The target was a DOD-type homing endonuclease domain-containing protein, possibly a single domain of it.

Target sequence: MQIERKKNSKCKLSKSEIIHLYAEGKSTSEIAMLANVSARYIRMVLSDSNVPRRAIGSWKRKYDITENYFKMWSNNMAYILGFIVADGAIPKENQCVSISQKESYILEDIKKELKTNQPLYQNKKTGVYMLNINSKTIKDDLMNIHGIRPCKSFNIEFPFVPEEYLHHFVRGYFDGDGHVNSHKYFVSFVGGSYNFMNSFKDILENNKFQLSFVDKEKQYRIYLSGKNNVNKFSQWIYKDKGLHLKRKYNIFQEKNNCNDD

Starting binder, a 79-residue minibinder: MKKIKRKIKRILRRELREIRAEIRAAMRATEEALAAIKELQQKNKGDKKRAEKLMKEYLELLQEYRRLKRRKHRIERML

A model of the two together, with the target as the first chain:
């Protein structure tokens, strides 16, 4: 007697449990993960049971989230947008936005801002935390409103950011991809997109920051140096701050509290 | 050959000044549309038809802004 269910006994869920979870709104991918099988297997179980499939992206989300969060500008939305541009990912095939950071507290603060109970995942080898935002609306808004594409970093454009929120966006981008030296008055950015980095250069110059722009063919660098210049940059990005990385903020505060080193 | 390259650069620099002005105008128009959306949300929450129209206008302005930025970057790369 050969039963495919026995050969698939690594499946941790019964046929009826699979059907029940699907009826409750879980996706076939979520059920597959719970059952330790492929999503294709779950689709076959549903098909064999005459369970009608929902349209792609129409299943009931299992986690709360403020779906329209990126439709409205706020200081914290601008920060999160900058953080996503720096450290986020929009997978091409998934209705998901991922944000990575070594310091879990900032991801917890972002969760609170989005009003989501989505759990964090930690990569065991690197120690990096990841927040996966499963929302078609948020993914679509990031792409259509803010122009963030599911693509390689060399294609990213600097988003439209209203003047009022610009320094909050820059703070988020700085926290994700920027660097501040612990011992020198030196701030740096490195990016692969000419269009993004050139727009960022223009923005910083328009805000009266002195900088060096280095073009090394698909590796573009912006350097801010000098005590007054770096202190002015710190004052600008932390004005009316909400969300921020405490480690980077503390480096600037130590520089501001020390007279000439 | 030097004369032609200088003439081309002069033309490109003029175009760059013009596109920068267009970008500033597009930015102002986009911020005005966003302000109108905020005001409608505060005062006329039930007017869904007007809210949809304003959102569509906002998205069209964002698309135009991005188009102008890409054109600016193309000109800059030729200089």
């Amino acid at each position: 007697m050969q039963i495919e269910r026995k050969k698939n006994s690594k499946c941790k869920l019964s046929k009826s449990e699979i059907i029940h979870l699907y009826a409750e709104g879980k996706s076939t991918s979520e059920i597959a993960m719970l059952a330790n099988v492929s999503a294709r297997y779950i689709r076959m179980v549903l098909s064999d049971s005459n369970v009608p499939r929902r349209a792609i992206g129409s299943w009931k989300r299992k986690y709360d989230i403020t779906e329209n969060y990126f439709k409205m500008w706020s200081n914290n939305m601008a920060y999160i947008l900058g953080f996503i541009v720096a450290d986020g990912a929009i997978p091409k095939e998934n209705q998901c936005v991922s944000i990575s950071q070594k310091e879990s507290y900032i991801l917890e603060d972002i969760k609170k801002e989005l009003k989501t109970n989505q759990p964090l995942y930690q990569n065991k080898k690197t120690g990096v935390y990841m927040l996966n935002i499963n929302s078609k609306t948020i993914k679509d808004d990031l792409m259509n409103i803010h122009g963030i594409r599911p693509c390689k970093s060399f294609n990213i454009e600097f988003p439209f950011v209203p003047e009022e929120y610009l320094h909050h966006f820059v703070r988020g981008y700085f926290d994700g991809d920027g660097h501040v030296n612990s011992h020198k008055y030196f701030v740096s950015f490195v990016g692969g997109s000419y269009n993004f980095m050139n727009s960022f250069k223009d923005i910083l110059e328009n805000n009266k920051f002195q900088l060096s722009f280095v073009d090394k063919e698909k590796q573009y660098r912006i350097y801010l140096s000098g005590k007054n210049n770096v202190n002015k940059f710190s004052q600008w990005i932390y004005k009316d701050k909400g969300l921020h990385l405490k480690r980077k903020y503390n480096i600037f505060q130590e520089k501001n509290n020390c007279n000439d080193d | 050959m030097k004369k032609i390259k200088r003439k081309i650069k002069r033309i490109l620099r003029r175009e760059l000044r013009e596109i920068r002005a267009e970008i500033r105008a597009a930015m102002r128009a986009t911020e005005e549309a966003l302000a109108a959306i905020k005001e409608l949300q505060q005062k006329n929450k039930g007017d869904k038809k007007r809210a949809e129209k304003l959102m569509k206008e906002y998205l069209e302005l964002l698309q135009e802004y991005r188009r102008l930025k890409r054109r600016k970057h193309r000109i800059e790369r030729m200089l």

Every complex described here was modeled, and every binding outcome is a prediction from those models, not a measurement.

The binder lay against the target with two helices. On the first, Met27, Thr30 and Glu31 gathered around target Phe160, while Leu34 met target Trp73. On the second, Tyr58, Leu59, Leu62 and Tyr65 covered target Ile145 and Phe160. Further along, polar side chains faced the target helix running from Tyr194 to Asp202. This design was the first lead, and each variant was built from and compared with the current lead.

## Variant 1

The swaps were Tyr65 to Met, Arg70 to Val and Lys72 to Asn. Tyr65 had rested on target Phe160, Arg70 had grazed target Glu157, and Lys72 had formed a salt bridge with target Asp202. The variant ranked far lower, and the model could not place it reliably. Losing an aromatic contact and a charge pair together may have been responsible.

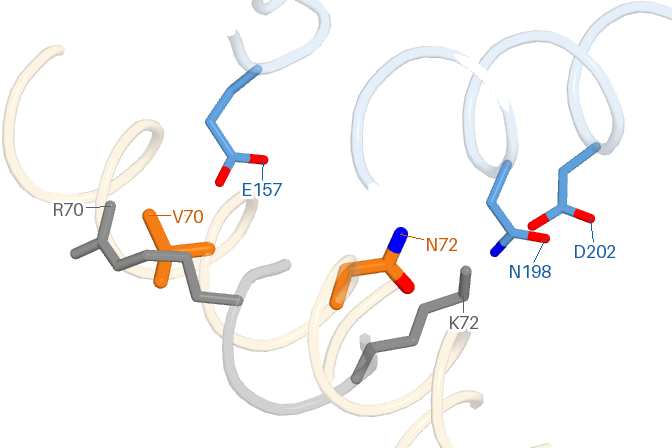
Lys72 to Asn and Arg70 to Val, laid onto the earlier pose, with old side chains gray, new ones orange, and target Glu157, Asn198 and Asp202 blue. In every panel, a dashed line is a polar contact in that particular model; the text goes by what most predictions agree on, which may be fewer bonds.

## Variant 2

Gln41 to Arg, Arg66 to Asn and Lys72 to Ile came next. Gln41 had brushed target Met72, Arg66 had hydrogen-bonded to the backbone of target Asn144 and Ile145, and Lys72 had paired with target Asp202. Predicted binding was much weaker, again without a dependable pose. Both variants so far had removed the charge at binder position 72, making it a suspect.

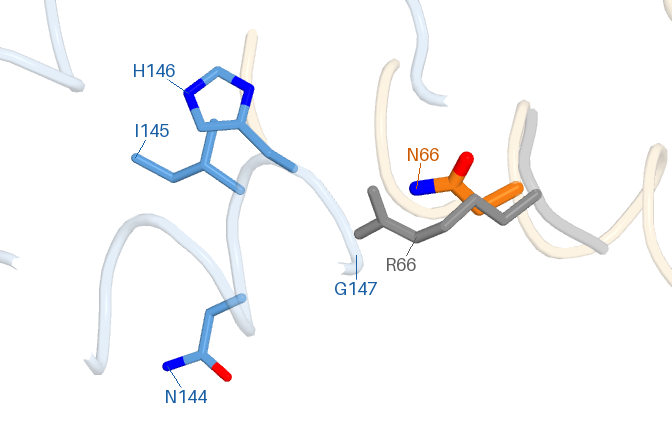
Arg66 to Asn beside target Asn144, Ile145, His146 and Gly147.

## Variant 3

Leu59, which lay against target Ile145, went to Ile, and Lys69, hydrogen-bonded to target Ser199, went to Met. This variant ranked higher and became the current lead.

Ile59 kept target Ile145 and added Asn144, while Met69 only skimmed target Glu157 and Ser199. Binder Met55 gained target Lys71 and binder His73 gained target Asn198, though binder Glu31 lost target Pro162 and Glu163. The branched isoleucine may have seated the second helix better, but neither swap was tested alone.

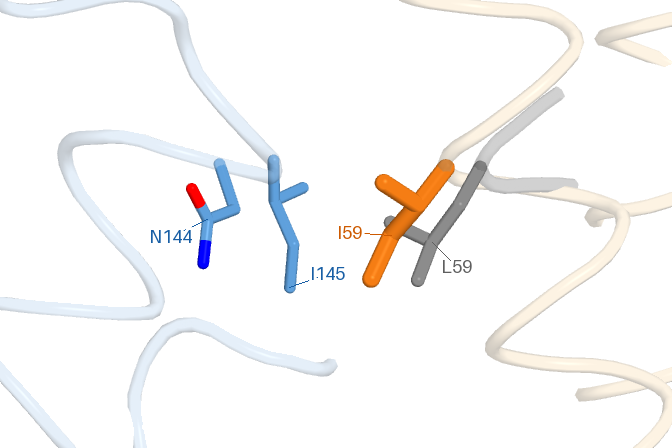
Leu59 to Ile with target Asn144 and Ile145.

## Variant 4

This variant combined Thr30 to Tyr, Arg66 to Leu and Glu76 to Thr. Thr30 had touched target Phe160, Arg66 the target's Asn144, Ile145 and Gly147, and Glu76 had hydrogen-bonded to target Asn198. By the model, it was far less likely to bind.

Tyr30 stayed on target Phe160, Leu66 shifted to target Glu157, and Thr76 scarcely reached target Tyr194. Binder His73 also lost its bond to target Asn198, so thinner hydrogen bonding along the second helix was a plausible cause.

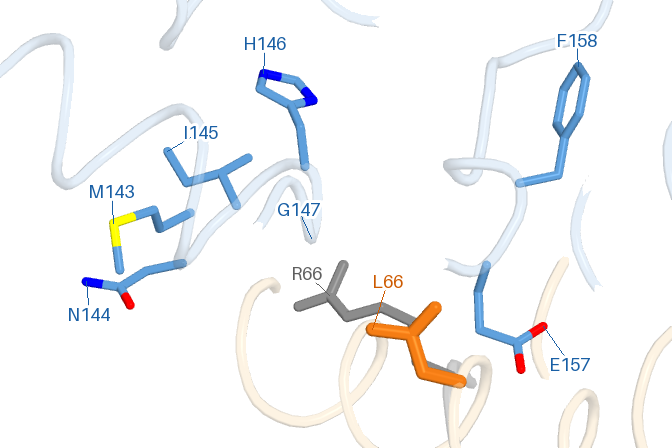
Arg66 to Leu with target residues Met143 to Gly147, Glu157 and Phe158.

## Variant 5

The swaps were Leu34 to Ala, Met55 to Tyr and Tyr58 to Met. Leu34 had packed against target Trp73, Met55 against target Lys71 and Ile145, and Tyr58 had hydrogen-bonded to target Trp73. Predicted binding was weaker.

Ala34 made no lasting contact, Tyr55 kept only target Lys71, and Met58 hardly reached target Ile145. Uncovering the Trp73 and Ile145 patch probably outweighed a new salt bridge between binder Arg70 and target Glu157.

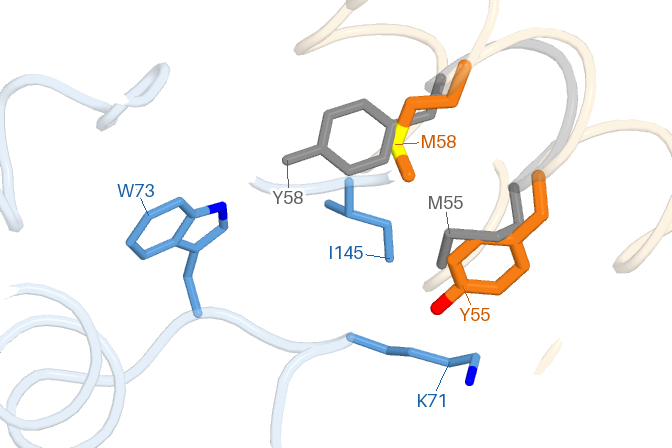
Met55 to Tyr and Tyr58 to Met with target Lys71, Trp73 and Ile145.

## Variant 6

Lys38 to Arg, Arg66 to Asn and Lys72 to Arg were tried together. Lys38 had leaned on target Met72, Arg66 had bonded to the backbone of target Asn144 and Ile145, and Lys72 had paired with target Asp202. The variant ranked far lower.

Arg72 preserved the salt bridge, and Arg38 found target Glu164 and Tyr165. Asn66, however, left the backbone, while binder Met55 and Ile59 lost target Lys71 and Asn144. The second helix may have slipped, and the extra charge pair did not compensate.

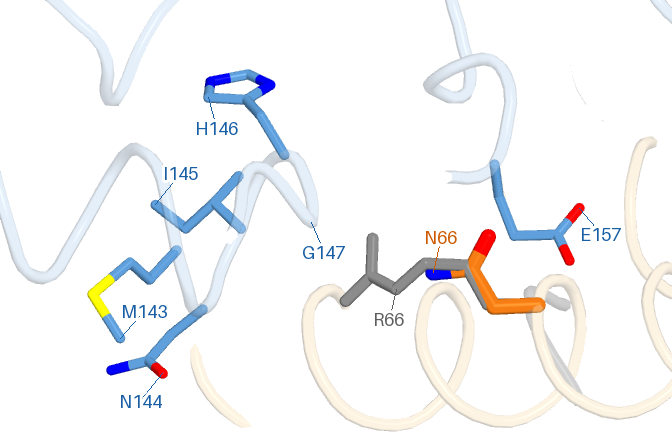
Arg66 to Asn with target residues Met143 to Gly147 and Glu157.

## Variant 7

Here Leu34 went to Tyr, Gln41 to Phe and Leu62 to Met. Their target partners had been Trp73 for Leu34, Met72 for Gln41, and Ile145 and Phe160 for Leu62. The ranking was about the same, so the current lead stayed.

All those contacts survived, and Tyr34 added target Met72 and a hydrogen bond to the target's Trp73 backbone. This edge of the site apparently had room for aromatic rings without rewarding them.

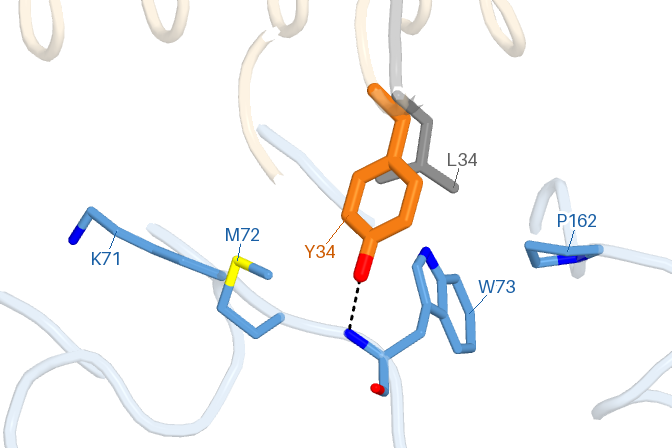
Leu34 to Tyr with target Lys71, Met72, Trp73 and Pro162.

## Variant 8

The swaps were Met27 to Ile, Lys38 to Asn and Glu76 to Asp. Met27 had touched target Phe160 and Lys38 target Met72, while Glu76 had bonded to target Asn198 near the like-charged Asp202. The model rated this variant more likely to bind, and it became the current lead.

Ile27 had no stable contact, Asn38 grazed target Trp73 and Pro162, and Asp76 kept both the bond and the like-charge neighbor. Binder Leu34 moved from target Trp73 to Phe160, and binder Gln42 gained target Met72 and the Trp73 backbone. The first helix may have settled better, though the contacts did not single out a cause.

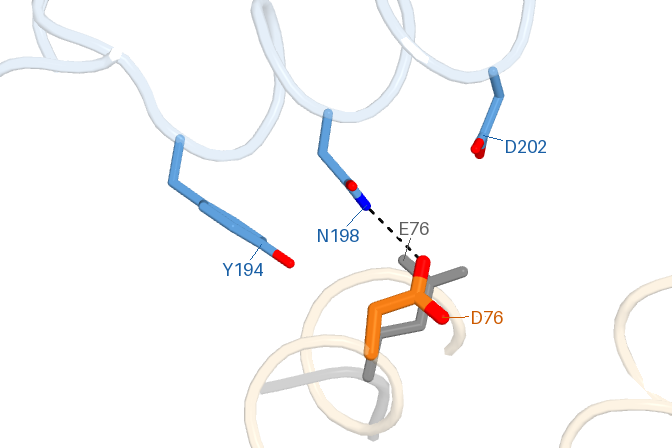
Glu76 to Asp with target Tyr194, Asn198 and Asp202.

## Variant 9

Glu31, resting on target Phe160, went to Tyr. Arg77, which lay on target Tyr194 and hydrogen-bonded to target Tyr220, went to His. Predicted binding was essentially unchanged.

Tyr31 kept target Phe160 and bonded to the backbone of target Val161 and Glu163. His77 stayed on target Tyr194 and traded Tyr220 for Asp215. Preserving the packing seemed to matter more than adding hydrogen bonds, which must compete with water.

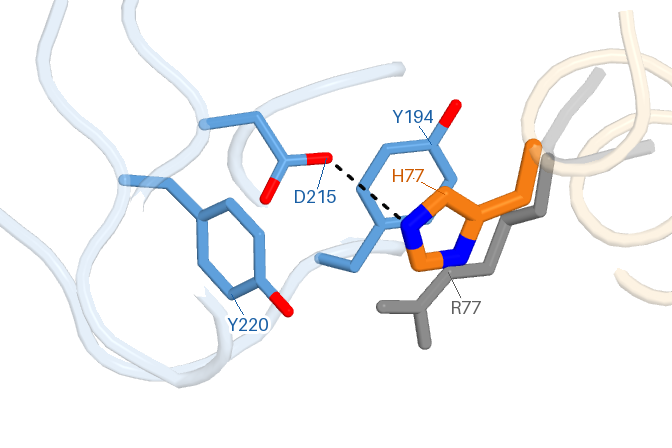
Arg77 to His with target Tyr194, Asp215 and Tyr220.

## Variant 10

Arg70 to Lys, Lys72 to Glu and Arg77 to Lys were combined. Arg70 had formed a salt bridge with target Glu157, Lys72 another with target Asp202, and Arg77 had contacted target Tyr194 and Tyr220. The variant ranked lower.

Both salt bridges disappeared. Lys70 remained near the positive target Arg149, Lys77 kept only target Tyr194, and Glu72 put a negative charge beside target Asp202. That repulsion was the likeliest cause.

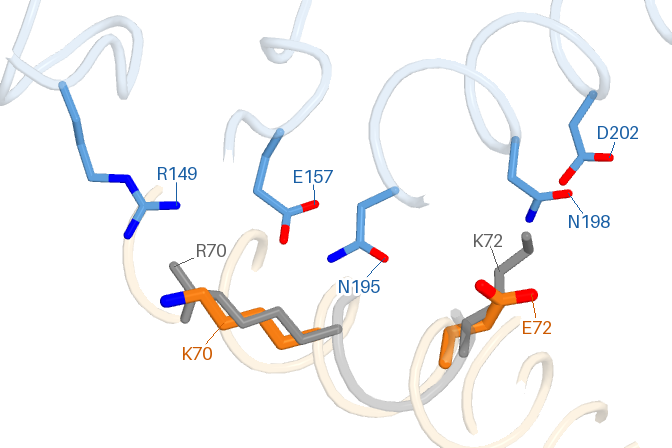
Arg70 to Lys and Lys72 to Glu with target Arg149, Glu157, Asn195, Asn198 and Asp202.

## Variant 11

The swaps were Asn38 to Val, Gln41 to Ile and Arg66 to Ser. Asn38 had brushed target Trp73 and Pro162, Gln41 had touched target Met72, and Arg66 had bonded to the target's Ile145 backbone. By the model, binding was about as likely as before.

Val38 packed against target Trp73 and Pro162, Ile41 kept target Met72, and Ser66 lost touch with the target. Arg66 was therefore not indispensable, although the new nonpolar packing may have offset its loss.

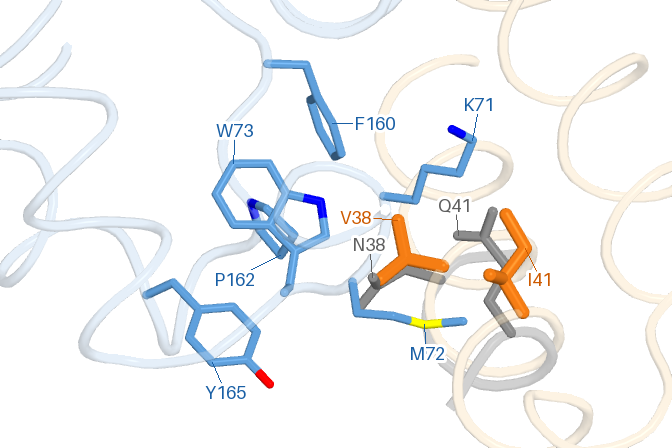
Asn38 to Val and Gln41 to Ile near target Met72, Trp73, Pro162 and Tyr165.

## Variant 12

Ala33 went to Lys, His73 to Phe and Asp76 to Lys. Ala33 had no regular partner, His73 had hydrogen-bonded to target Asn195, Asn198 and Ser199, and Asp76 to target Asn198. The variant ranked level with the current lead.

Lys33 stayed out of contact. Phe73 covered the same target residues plus Tyr194, perhaps replacing hydrogen bonds with packing. Lys76 lost its bond and merely exchanged one like-charged target neighbor, Asp202, for another, Lys201.

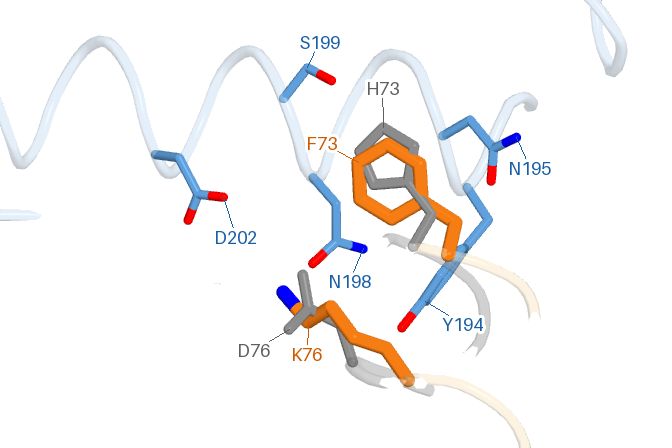
His73 to Phe and Asp76 to Lys with target Tyr194, Asn195, Asn198, Ser199 and Asp202.

## Variant 13

This variant carried Tyr58 to Ile, Leu62 to Ala and Arg66 to Tyr. Tyr58 had engaged target Trp73 and Ile145, Leu62 had spanned target Ile145 and Phe160, and Arg66 had bonded to the target's Ile145 backbone. Predicted binding was far weaker.

Ile58 lost its contacts and Ala62 kept only target Ile145. Tyr66 bonded to the backbone of target Ile145, His146 and Phe160, but this evidently could not make up for a hollowed-out hydrophobic center.

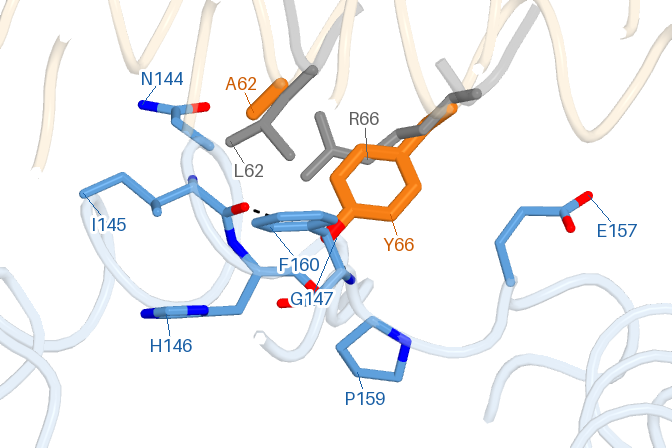
Arg66 to Tyr and Leu62 to Ala near target Ile145, His146, Gly147, Glu157, Pro159 and Phe160.

## Variant 14

Ile27, with no consistent target contact, went to Thr, and Glu31, against target Phe160, went to Tyr. The ranking hardly moved.

Both new residues touched target Phe160, and Tyr31 also reached target Pro162 and the Glu163 backbone. Binder Gln42 lost target Met72 and Trp73, so gains at one end of the first helix may have canceled losses at the other.

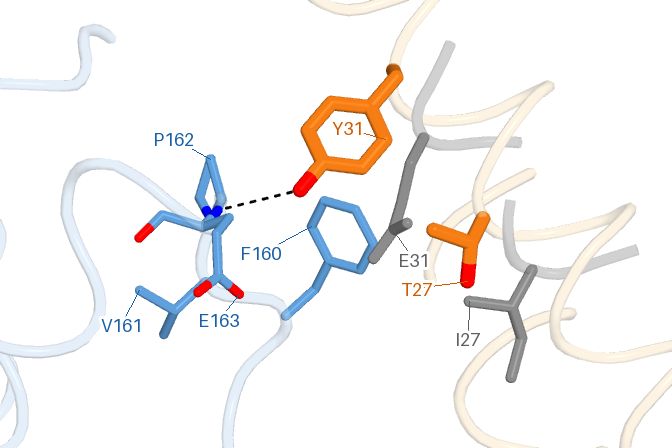
Glu31 to Tyr and Ile27 to Thr with target residues Phe160 to Glu163, the old binder laid onto the new pose.

## Variant 15

Arg70, paired with target Glu157, went to Lys, and Arg77, on target Tyr194 and Tyr220, went to Phe. Predicted binding stayed about the same.

Lys70 touched target Glu157 without a salt bridge, and Phe77 kept target Tyr194 but not Tyr220. Both lost interactions thus looked dispensable, strengthening the case against Glu72 in variant 10.

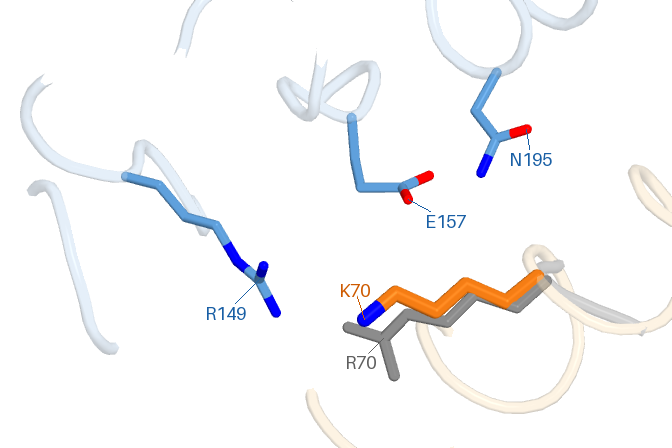
Arg70 to Lys with target Arg149, Glu157 and Asn195.

## Variant 16

The swaps were Gln41 to His, Gln42 to Ala and His73 to Asn. Both glutamines had touched target Met72, Gln42 also bonding to the target's Trp73 backbone, and His73 had bonded to target Asn195, Asn198 and Ser199. The model found the variant similarly likely to bind.

His41 kept target Met72, while Ala42 fell out of contact at little apparent cost. Asn73 reproduced the histidine's hydrogen bonds, probably because its amide can likewise donate and accept.

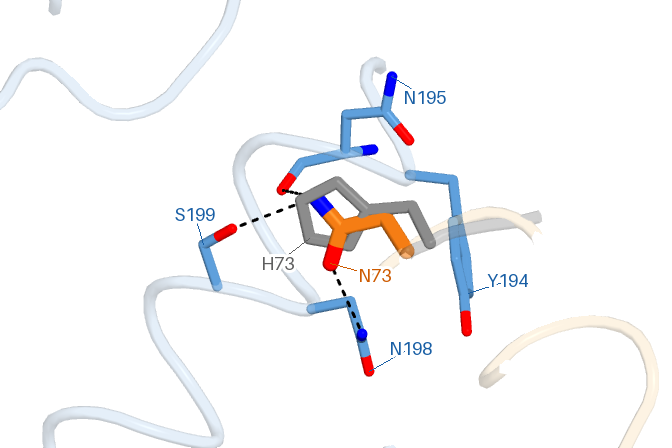
His73 to Asn with target Tyr194, Asn195, Asn198 and Ser199.

## Variant 17

Met55, against target Lys71 and Ile145, went to Gln, and Leu62, between target Ile145 and Phe160, went to Met. The variant ranked lower.

Gln55 kept only target Lys71 and Met62 only target Phe160. Met62 had been tolerated in variant 7, where it still reached target Ile145, so the polar Gln55 and reduced cover of Ile145 were the likely explanation.

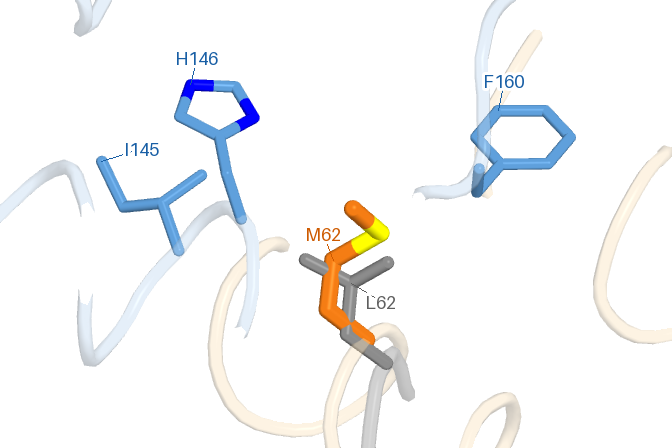
Leu62 to Met with target Ile145, His146 and Phe160.

## The resulting design

Variant 8 was the best overall. It carried Leu59 to Ile and Lys69 to Met from variant 3, plus Met27 to Ile, Lys38 to Asn and Glu76 to Asp. It ranked higher than the start, with a confidently predicted interface.

Final sequence: MKKIKRKIKRILRRELREIRAEIRAAIRATEEALAAINELQQKNKGDKKRAEKLMKEYIELLQEYRRLMRRKHRIDRML

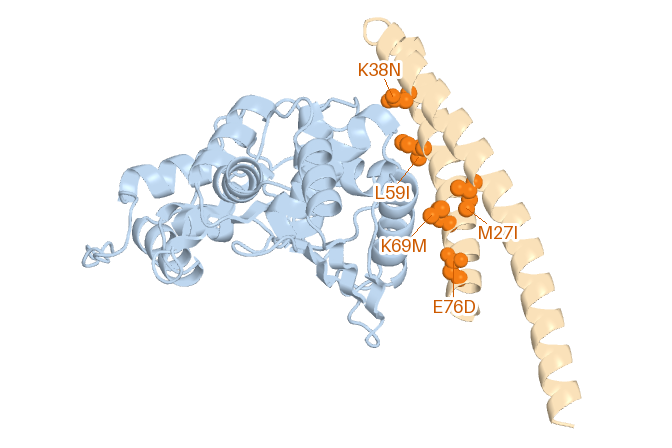
The final complex, with the target pale blue, the binder pale orange and side chains that differ from the start as orange spheres.

## What this target wants

The predictions favored continuous hydrophobic cover of target Ile145 and Phe160, supplied by binder Met55, Tyr58, Ile59, Leu62 and Tyr65. They also favored Lys at binder position 72, opposite target Asp202. Binder position 73 accepted either a hydrogen-bonding or an aromatic side chain against target Asn195, Asn198 and Ser199, and position 77 accepted Arg, His or Phe on target Tyr194. The lead kept Asp76 bonded to target Asn198, though that bond was not essential. Along the first helix, binder positions 31, 34 and 41 tolerated varied side chains that preserved packing.

The predictions argued against small residues in the hydrophobic center, swaps at binder position 55 that abandon target Ile145, and neutral or acidic residues at binder position 72. Arg was the safest choice at binder position 66, since Asn, Leu and Tyr appeared only in variants that ranked far lower, although Ser was tolerated. Because swaps always came in groups, these preferences remain inferences.